# Editing an antibody against a Sphingobium DUF6894 protein

Our target is a DUF6894 domain-containing protein from Sphingobium: MMMPKFRFQIDDGVENDDAWLDLPDLDAARMEAARFMGDMVRDSAVSLWQAGVLQLTAMDENGLYLFEITVMSMDAPALSKTRRS

Our starting binder is an antibody Fv: VH: QVQLVQSGAEVKKPGASVKVSCKASGYGFAVSILHWVRQAPGQGLEWMGRIIAFIGSTKYAPRLQDRVTMTRDTSTSTVYMELSSLRSEDTAVYYCARLGRGPNAYWGQGTTVTVSS VL: DVVMTQSPLSLPVTLGQPASISCKSSQSLLDGDGHTYLNWFQQRPGQSPRRLIYEVSNRGSGVPDRFSGSGSGTDFTLKISRVEAEDVGVYYCMQSLGEHHTFGQGTRLEIK

Computed backbone of the complex, before any changes:
């Protein structure tokens, strides 16, 4: 039997890419996406701070939007003020 | 900058296997989706499959699915393509590539595999 | 799998003249996400391929503006406004919509 197909689109602030995965259901897709985003944050920490955001968007095989995971980074305004010279 | 550096040329006999490596340097290995593409002498490009480097998820072209295996070693930022039961028609240059939907695409230098009896 | 058909397969062109290459897909490359998954590659003699165009019409980094792409659905075109000696090579379209990517058979561009 064919497993459902999901497309994960990844934006790390430098590149956009996407891949198809065969996963048994939506819950499996959510779990796999969360693991992937954890790894993205660990491996792309520089990109996160340069772009301010990392995003994964999940779709079905027809391109229907299902869910997304976004990790954001930003400095507090106080850090901008400490650059006074 | 991202660079993809492949292992050297191989000469194999029919029925053997070959394993080609592709080492990535630069940012983004964990999120990389790496494709393998081959080109027989005088022929066009043939997509073989892809691996999501960090999680190891693979997809293979149906024509090669029974003979191709792609793996990775995250500690060395390296992916591998192994083709078994080699035939003379597998003689080709094998490329790894990162082909995202952005302005940058990266190709390895190619690895010549020659299968001769 | 999606079949990609290029024409012509051989394209002799005079230096300084325009060139045009057609690519047709066996099914629409427009996805429900609004993106069209069509790419163009150039392979110069003895070199690895290089991506010229992504998503139909966007030039890759470092690609001269004499290269342009257009089209929609199943019909796509790569144009070179003025062919230079360095443009000699084989040009491929590729679809990246499906889980299995596929290339066209290639168009060999030659200076005559």
């Amino acid at each position: 039997m064919m497993m459902p197909k999901f497309r994960f689109q990844i934006d790390d602030g430098v590149e956009n890419d996407d891949a198809w995965l065969d996963l048994p259901d939506l819950d499996a897709a959510r779990m796999e996406a969360a693991r992937f985003m954890g790894d993205m944050v660990r491996d792309s920490a520089v990109s996160l701070w340069q772009a301010g955001v990392l995003q994964l968007t999940a779709m079905d095989e027809n391109g229907l939007y299902l869910f997304e995971i976004t990790v954001m980074s930003m400095d507090a305004p106080a850090l901008s003020k400490t650059r006074r010279s | 900058q991202v660079q993809l550096v492949q292992s050297g040329a191989e000469v194999k006999k029919p029925g053997a296997s070959v394993k080609v490596s592709c080492k990535a340097s630069g940012y983004g290995f964990a999120v990389s989706i790496l494709h393998w593409v081959r080109q027989a002498p005088g022929q066009g490009l043939e997509w073989m499959g892809r691996i999501i480097a960090f999680i190891g998820s693979t997809k293979y072209a149906p024509r090669l699915q029974d003979r191709v295996t792609m793996t990775r070693d995250t500690s060395t930022s390296t992916v591998y393509m192994e083709l078994s039961s080699l035939r003379s028609e597998d003689t080709a240059v094998y490329y790894c590539a990162r082909l995202g939907r952005g302005p940058n695409a990266y190709w390895g230098q190619g690895t010549t595999v020659t299968v001769s009896s | 799998d999606v079949v990609m058909t290029q024409s012509p397969l051989s394209l002799p062109v005079t230096l300084g003249q325009p060139a045009s290459i057609s690519c047709k897909s066996s099914q629409s490359l427009l996805d429900g996400d609004g993106h069209t998954y069509l790419n163009w590659f150039q392979q110069r003699p003895g070199q690895s391929p290089r991506r010229l165009i992504y998503e139909v019409s966007n030039r890759g980094s470092g690609v001269p503006d004499r290269f342009s792409g257009s089209g929609s659905g199943t019909d796509f075109t790569l144009k070179i406004s003025r062919v230079e000696a360095e443009d000699v090579g084989v040009y491929y379209c590729m679809q990246s919509l499906g889980e299995h990517h596929t290339f066209g058979q290639g168009t060999r561009l030659e200076i005559k």

Numbering runs sequentially along each chain. Residues marked heavy or light belong to the antibody, and all others to the target. Every structure and effect we discuss is a computational prediction, and real binding may differ.

Let's look at the site. The heavy chain meets an acidic stretch from Glu15 to Asp22, mostly strand, and a helix bearing Phe36, Asp39 and Met40. The light chain covers strand residues including Lys5, Arg7 and Trp20. Each mutant is made from, and compared with, the best design so far, which we call the template.

## Heavy valine 31 to arginine

We begin in CDR-H1, changing heavy valine 31 to arginine. This mutant is predicted to bind far better and becomes the template. Valine simply rests against Met40. Arginine keeps that contact, adds salt bridges to Asp12, Glu15 and Asp17, and hydrogen bonds to the Glu15 backbone. Elsewhere, heavy Tyr27, Phe54 and Lys59 pick up packing contacts. The likely lesson is that this acidic corner suits a hydrogen bond donor, which valine's side chain lacks.

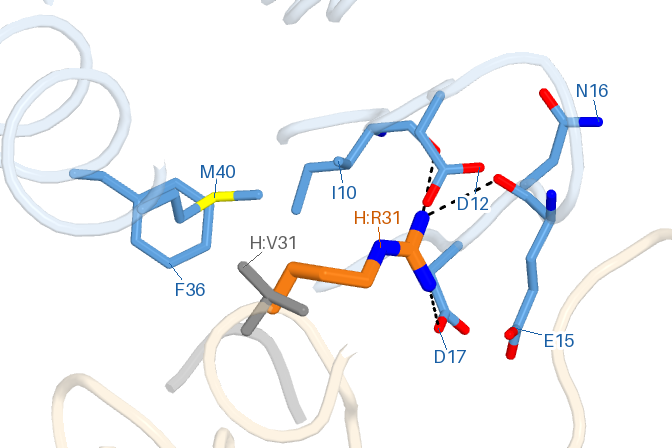
Heavy valine 31 (gray) to arginine (orange), with target residues in blue, including Asp12, Glu15, Asp17 and Met40. In every panel, a dashed line is a polar contact in that particular model; the text counts only contacts that most of the models share.

## Light glutamate 99 to aspartate

In CDR-L3, light glutamate 99 to aspartate is predicted to be neutral, so the template stands. Glutamate lies against Trp20 and forms a salt bridge with Lys5, but also sits near the like charge of Asp22. The shorter aspartate keeps only Trp20. Losing an attraction and a repulsion together may even out.

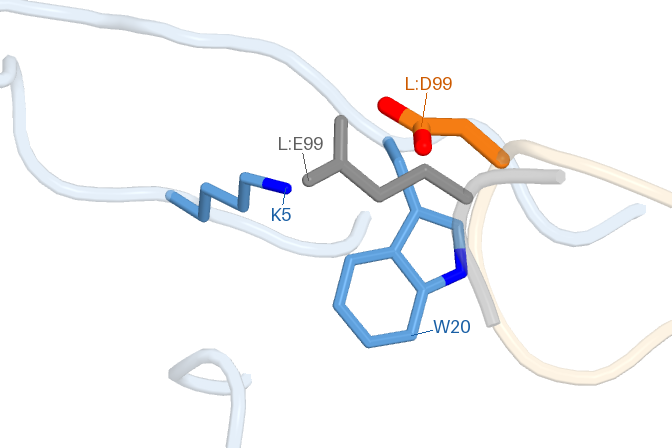
Light glutamate 99 to aspartate, beside Lys5 and Trp20.

## Heavy arginine 98 to lysine

With heavy arginine 98 to lysine, in CDR-H3, the antibody is predicted to bind worse, and we keep arginine. Both side chains form a salt bridge with Glu15. Nearby, however, heavy Arg31 loses its bridge to Glu15 and heavy Arg101 its bridge to Asp18. Preserving a charge need not preserve the surrounding network, though we can't tell whether these losses cause the decline.

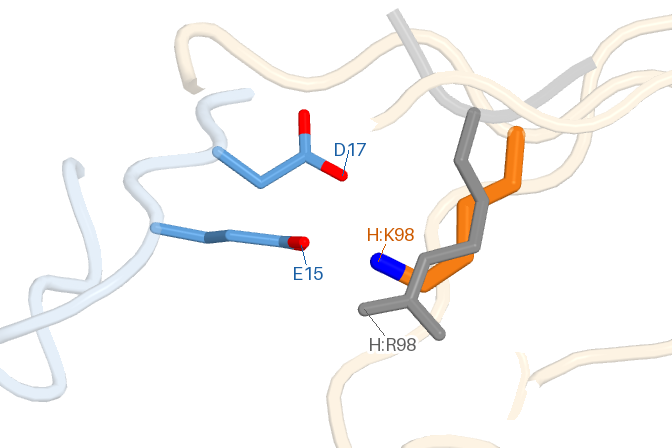
Heavy arginine 98 to lysine, with Glu15 and Asp17.

## Heavy phenylalanine 54 to glycine

Over in CDR-H2, heavy phenylalanine 54 to glycine is predicted to be beneficial, and we carry it forward. The ring lies against Phe36 and Asp39, whereas glycine only grazes Asp39. But look at the neighbors: the backbone of heavy Phe29 gains a hydrogen bond to Asp43, heavy Ile52 meets Phe36, and heavy Ile55 meets Glu32. Removing the bulky ring seems to let these loops settle against the helix.

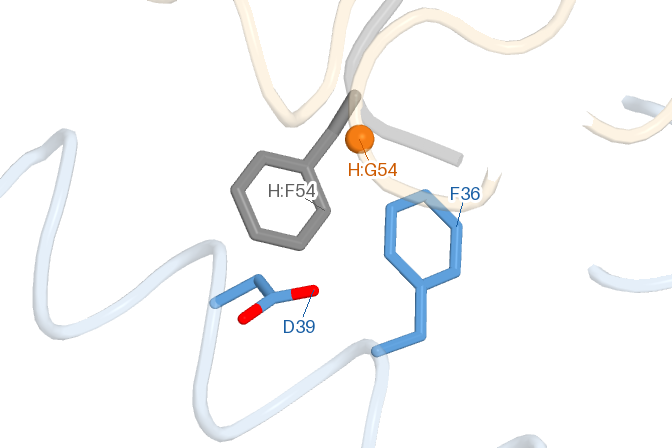
Heavy phenylalanine 54 to glycine, beside Phe36 and Asp39.

## Heavy arginine 98 to tyrosine

Now take heavy arginine 98 to tyrosine. The edit is predicted to be deleterious, so we leave it behind. Arginine's salt bridge to Glu15 gives way to glancing contacts with Glu15, Asn16 and Asp17. Heavy Arg31 also loses its bridge to Glu15, and light Tyr37 its hydrogen bond to Gln9. A rigid ring may fit poorly among these polar groups.

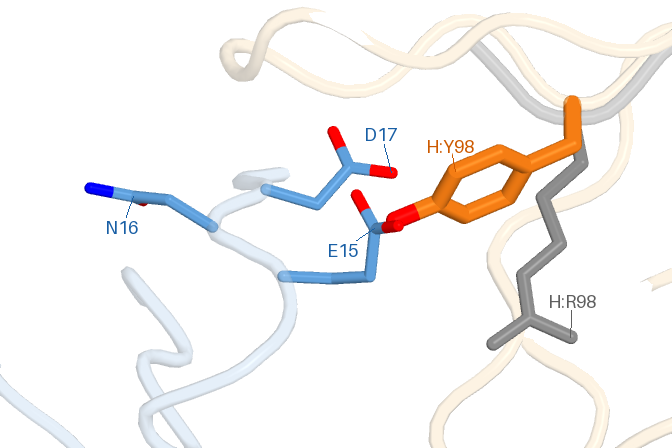
Heavy arginine 98 to tyrosine, with Glu15, Asn16 and Asp17.

## Light aspartate 31 to phenylalanine

In CDR-L1, light aspartate 31 to phenylalanine gives a mutant that is predicted to bind better, and it becomes the template. Aspartate forms a salt bridge with Arg7. Phenylalanine instead nestles against Arg7, Trp20 and the loop from Glu61 to Gly63, while the backbone of light Leu97 gains a hydrogen bond to Arg7. An aromatic face can pack against both arginine and tryptophan, and that broader contact plausibly outweighs the lost charge pair.

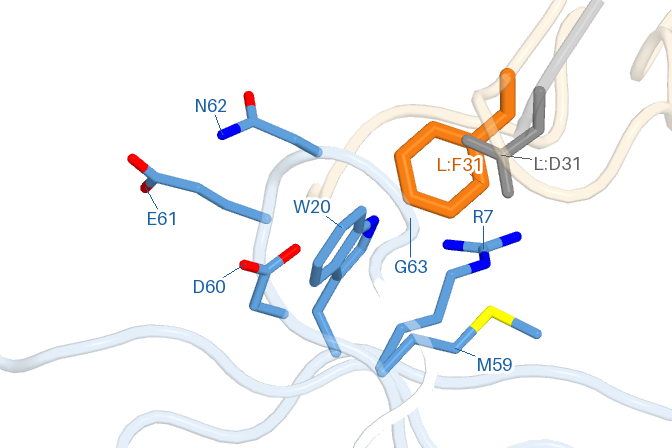
Light aspartate 31 to phenylalanine, with Arg7, Trp20 and Met59 through Gly63.

## Heavy leucine 99 to proline

Changing heavy leucine 99 to proline, in CDR-H3, leaves predicted binding about the same, and leucine stays. Leucine only brushes Asp17, and proline has no lasting contact. Heavy Arg31 loosens its hold on Glu15 and heavy Ile33 leaves Ala19, while the backbone of light Ser96 gains a hydrogen bond to Arg7. The interface appears to absorb these shifts.

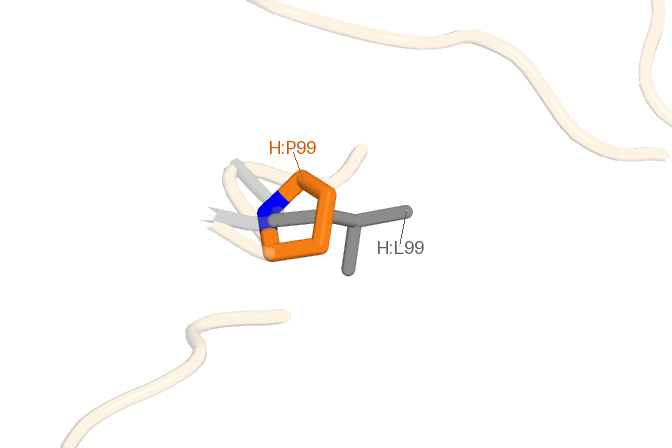
Heavy leucine 99 to proline, with no target residue near enough to show.

## Light glycine 32 to serine

Light glycine 32 to serine, in CDR-L1, is predicted to be neutral, and we keep glycine. Where glycine hardly reaches Asn62 and Gly63, serine hydrogen bonds to the Asn62 backbone. Light Tyr37 also gains a hydrogen bond to Arg7, but light Phe31 loses contact with Glu61. New hydrogen bonds often just replace bonds to water, which may be why we see no gain.

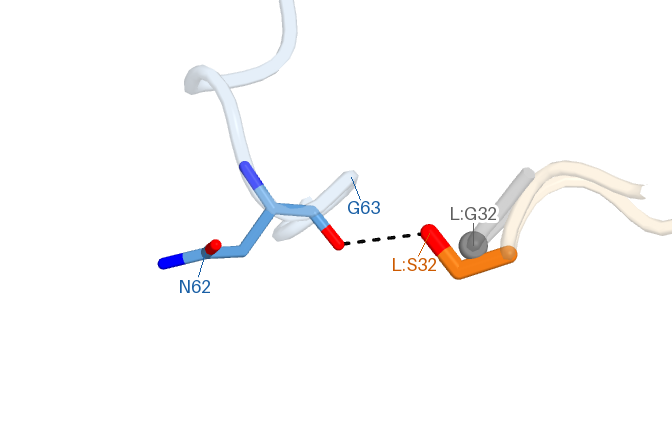
Light glycine 32 to serine, beside Asn62 and Gly63.

## Heavy glycine 100 to lysine

Back in CDR-H3, we change heavy glycine 100 to lysine. This mutant is predicted to bind worse, so the template stands. Glycine skims Glu15, Asn16 and Asp17. Lysine presses against Glu15 and Asp17 and forms a salt bridge with Glu15, which also gains a hydrogen bond from heavy Asn104. Meanwhile, heavy Arg31 loses all its contacts with Glu15. The charge is complementary, but a long side chain here may crowd the site.

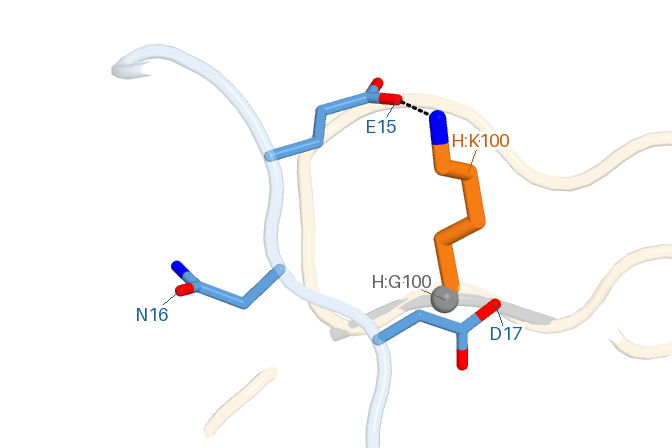
Heavy glycine 100 to lysine, with Glu15, Asn16 and Asp17.

## Heavy arginine 31 to serine

What about heavy arginine 31 to serine? It is predicted to bind about as well, and arginine stays. Arginine bridges to Asp12 and Glu15 and lies against Ile10 and Met40. Serine keeps Met40 and hydrogen bonds to Asp12, while heavy Arg98 gains its own salt bridge to Asp12. So a positive charge at heavy position 31 looks dispensable in this template. What arginine and serine share, and valine lacks, is a polar contact with Asp12.

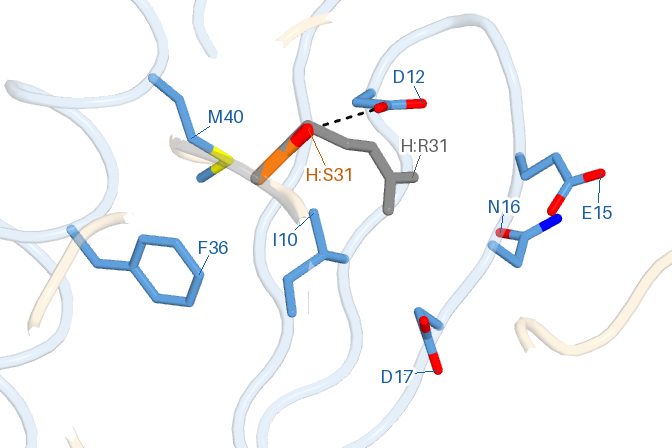
Heavy arginine 31 to serine, with target residues including Ile10, Asp12, Glu15 and Met40.

## Light serine 96 to threonine

For light serine 96 to threonine, in CDR-L3, the predicted effect is neutral, and the template is unchanged. Either residue makes only faint contact with Arg7, so the added methyl group seems to find neither a partner nor an obstacle.

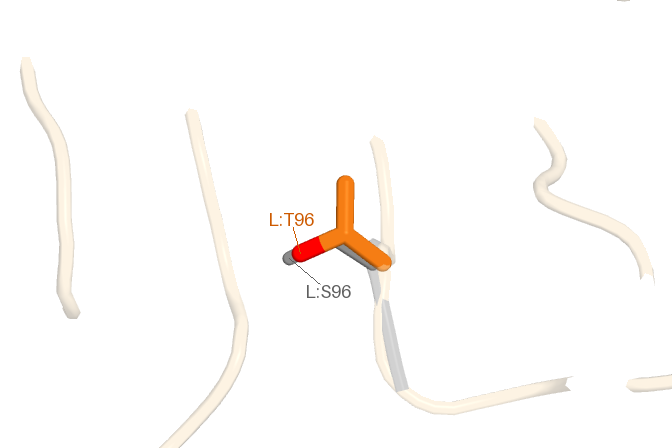
Light serine 96 to threonine, with no target residue close enough to appear.

## Heavy lysine 59 to arginine

Heavy lysine 59 to arginine, in CDR-H2, is predicted to make little difference, so we retain lysine. Both form a salt bridge with Asp22, and arginine adds a hydrogen bond to the Trp20 backbone. Heavy Arg50 already bonds to that backbone, which may limit the value of another donor.

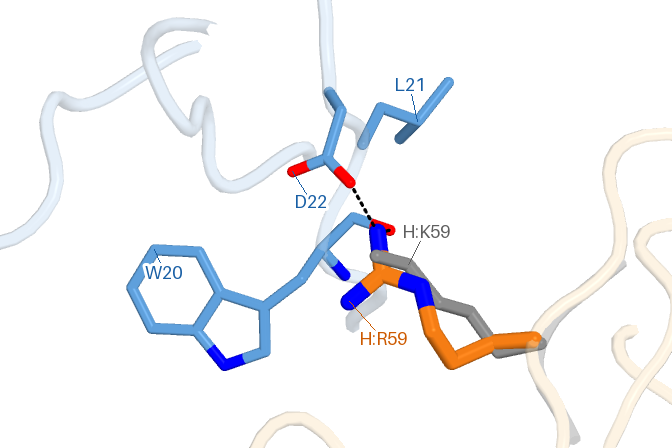
Heavy lysine 59 to arginine, alongside Trp20, Leu21 and Asp22.

## Heavy tyrosine 27 to threonine

In CDR-H1, we change heavy tyrosine 27 to threonine. The mutant is predicted to bind much like the template and isn't carried forward. Tyrosine leans on Val14, while the smaller threonine just grazes Ser47. The ring's packing apparently contributes little.

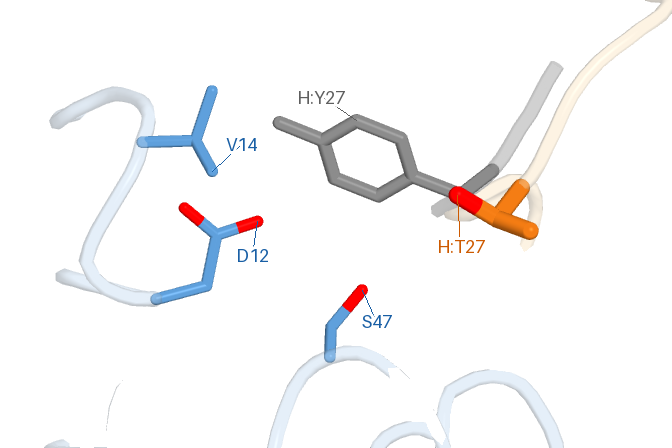
Heavy tyrosine 27 to threonine, with Asp12, Val14 and Ser47.

## Heavy arginine 98 to glutamine

Heavy arginine 98 to glutamine is predicted to be neutral, and arginine remains. Glutamine gives up the Glu15 salt bridge and finds no stable partner. Heavy Arg31 loses its bridge to Glu15 too, but heavy Tyr27 gains a hydrogen bond to Asp12 and heavy Arg101 packs against Asp18, perhaps in compensation. Remember that lysine keeps the bridge yet fares worse, albeit in an earlier template. Direct contacts alone don't explain the preferences here.

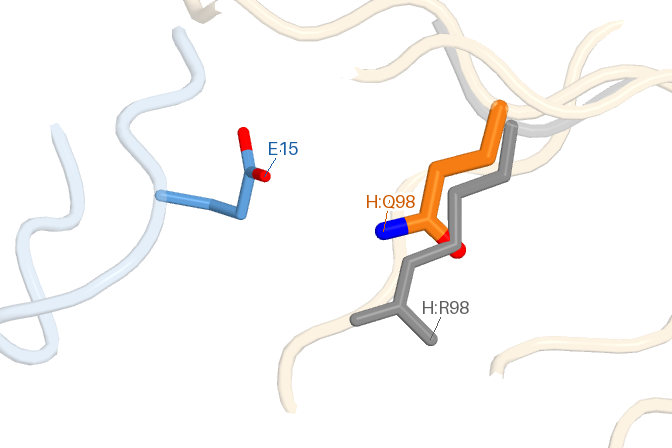
Heavy arginine 98 to glutamine, beside Glu15.

## Heavy leucine 99 to asparagine

With heavy leucine 99 to asparagine, predicted binding hardly moves, and we keep the template. Both side chains merely brush Asp17, and heavy Arg31 loses its packing against Glu15. Taken with proline, this suggests that the target is fairly indifferent to this side chain.

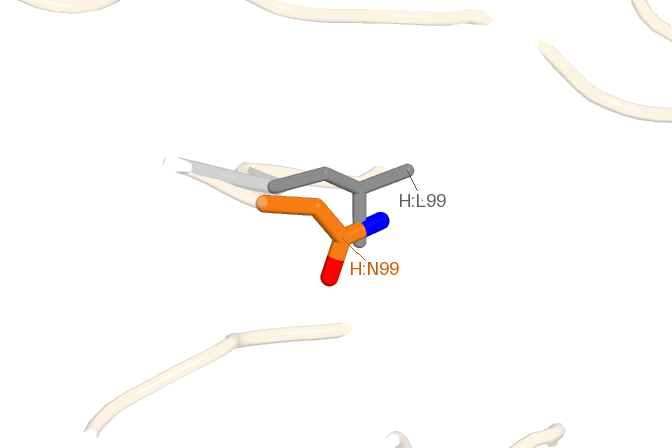
Heavy leucine 99 to asparagine, with no target residue within drawing range.

## Heavy tyrosine 27 to lysine

Consider heavy tyrosine 27 to lysine. This edit is predicted to be neutral, so tyrosine stays. Packing on Val14 is exchanged for a hydrogen bond to Gln50. Since an aromatic, a small polar and a charged residue all fare alike, the position is probably peripheral.

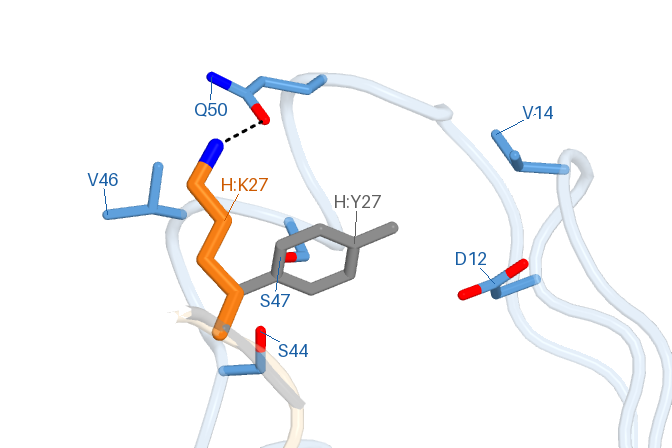
Heavy tyrosine 27 to lysine, with target residues including Val14, Ser47 and Gln50.

## Light tyrosine 37 to phenylalanine

In CDR-L1, light tyrosine 37 to phenylalanine is predicted to bind about equally well, and we stay with tyrosine. Both rings lie against Arg7 and Asp18, so the hydroxyl appears unnecessary in this template.

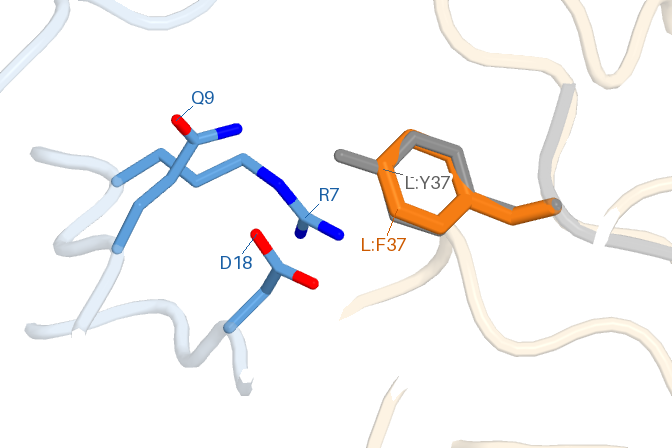
Light tyrosine 37 to phenylalanine, with Arg7, Gln9 and Asp18.

## What this target wants

The best design combines heavy valine 31 to arginine, heavy phenylalanine 54 to glycine and light aspartate 31 to phenylalanine. It is predicted to bind far better than the start, with a confidently modelled interface.

Here is its sequence: VH: QVQLVQSGAEVKKPGASVKVSCKASGYGFARSILHWVRQAPGQGLEWMGRIIAGIGSTKYAPRLQDRVTMTRDTSTSTVYMELSSLRSEDTAVYYCARLGRGPNAYWGQGTTVTVSS VL: DVVMTQSPLSLPVTLGQPASISCKSSQSLLFGDGHTYLNWFQQRPGQSPRRLIYEVSNRGSGVPDRFSGSGSGTDFTLKISRVEAEDVGVYYCMQSLGEHHTFGQGTRLEIK

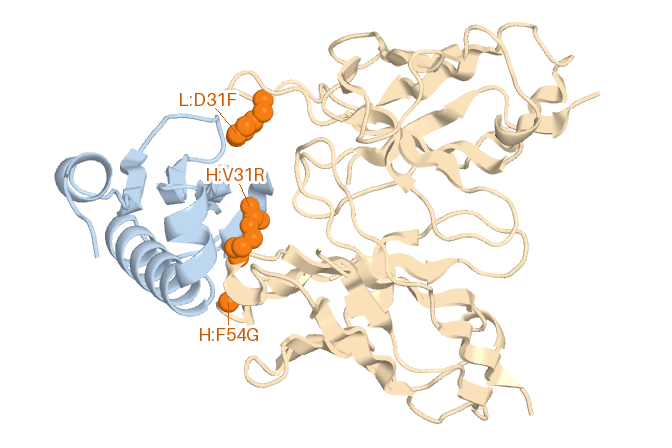
The whole final complex, with the target pale blue, the binder pale orange and the side chains that differ from the start as orange spheres.

So what do the predictions favor? At heavy position 31, they favor a hydrogen bond donor that reaches Asp12 while touching Met40, and either arginine or serine serves. At heavy 54 they prefer glycine, apparently so that heavy Phe29, Ile52 and Ile55 can engage the helix. At light 31 they prefer an aromatic ring against Arg7, Trp20 and the neighboring loop.

Around these, the modelled interface rests on a positive residue at heavy 59 facing Asp22 and a ring at light 37 facing Arg7 and Asp18. Heavy Ile33, Arg50 and Arg101 and the backbone of light Leu97 also hold the strands, though no mutant tests them directly. Heavy 27 and 99 and light 32, 96 and 99 tolerate the substitutions tried.

The predictions argue against valine at heavy 31, a bulky ring at heavy 54, lysine or tyrosine at heavy 98, and lysine in place of heavy Gly100. Even on this acidic surface, added positive charge can lower predicted binding, so judge each side chain by what happens to its neighbors as well as by its own contacts.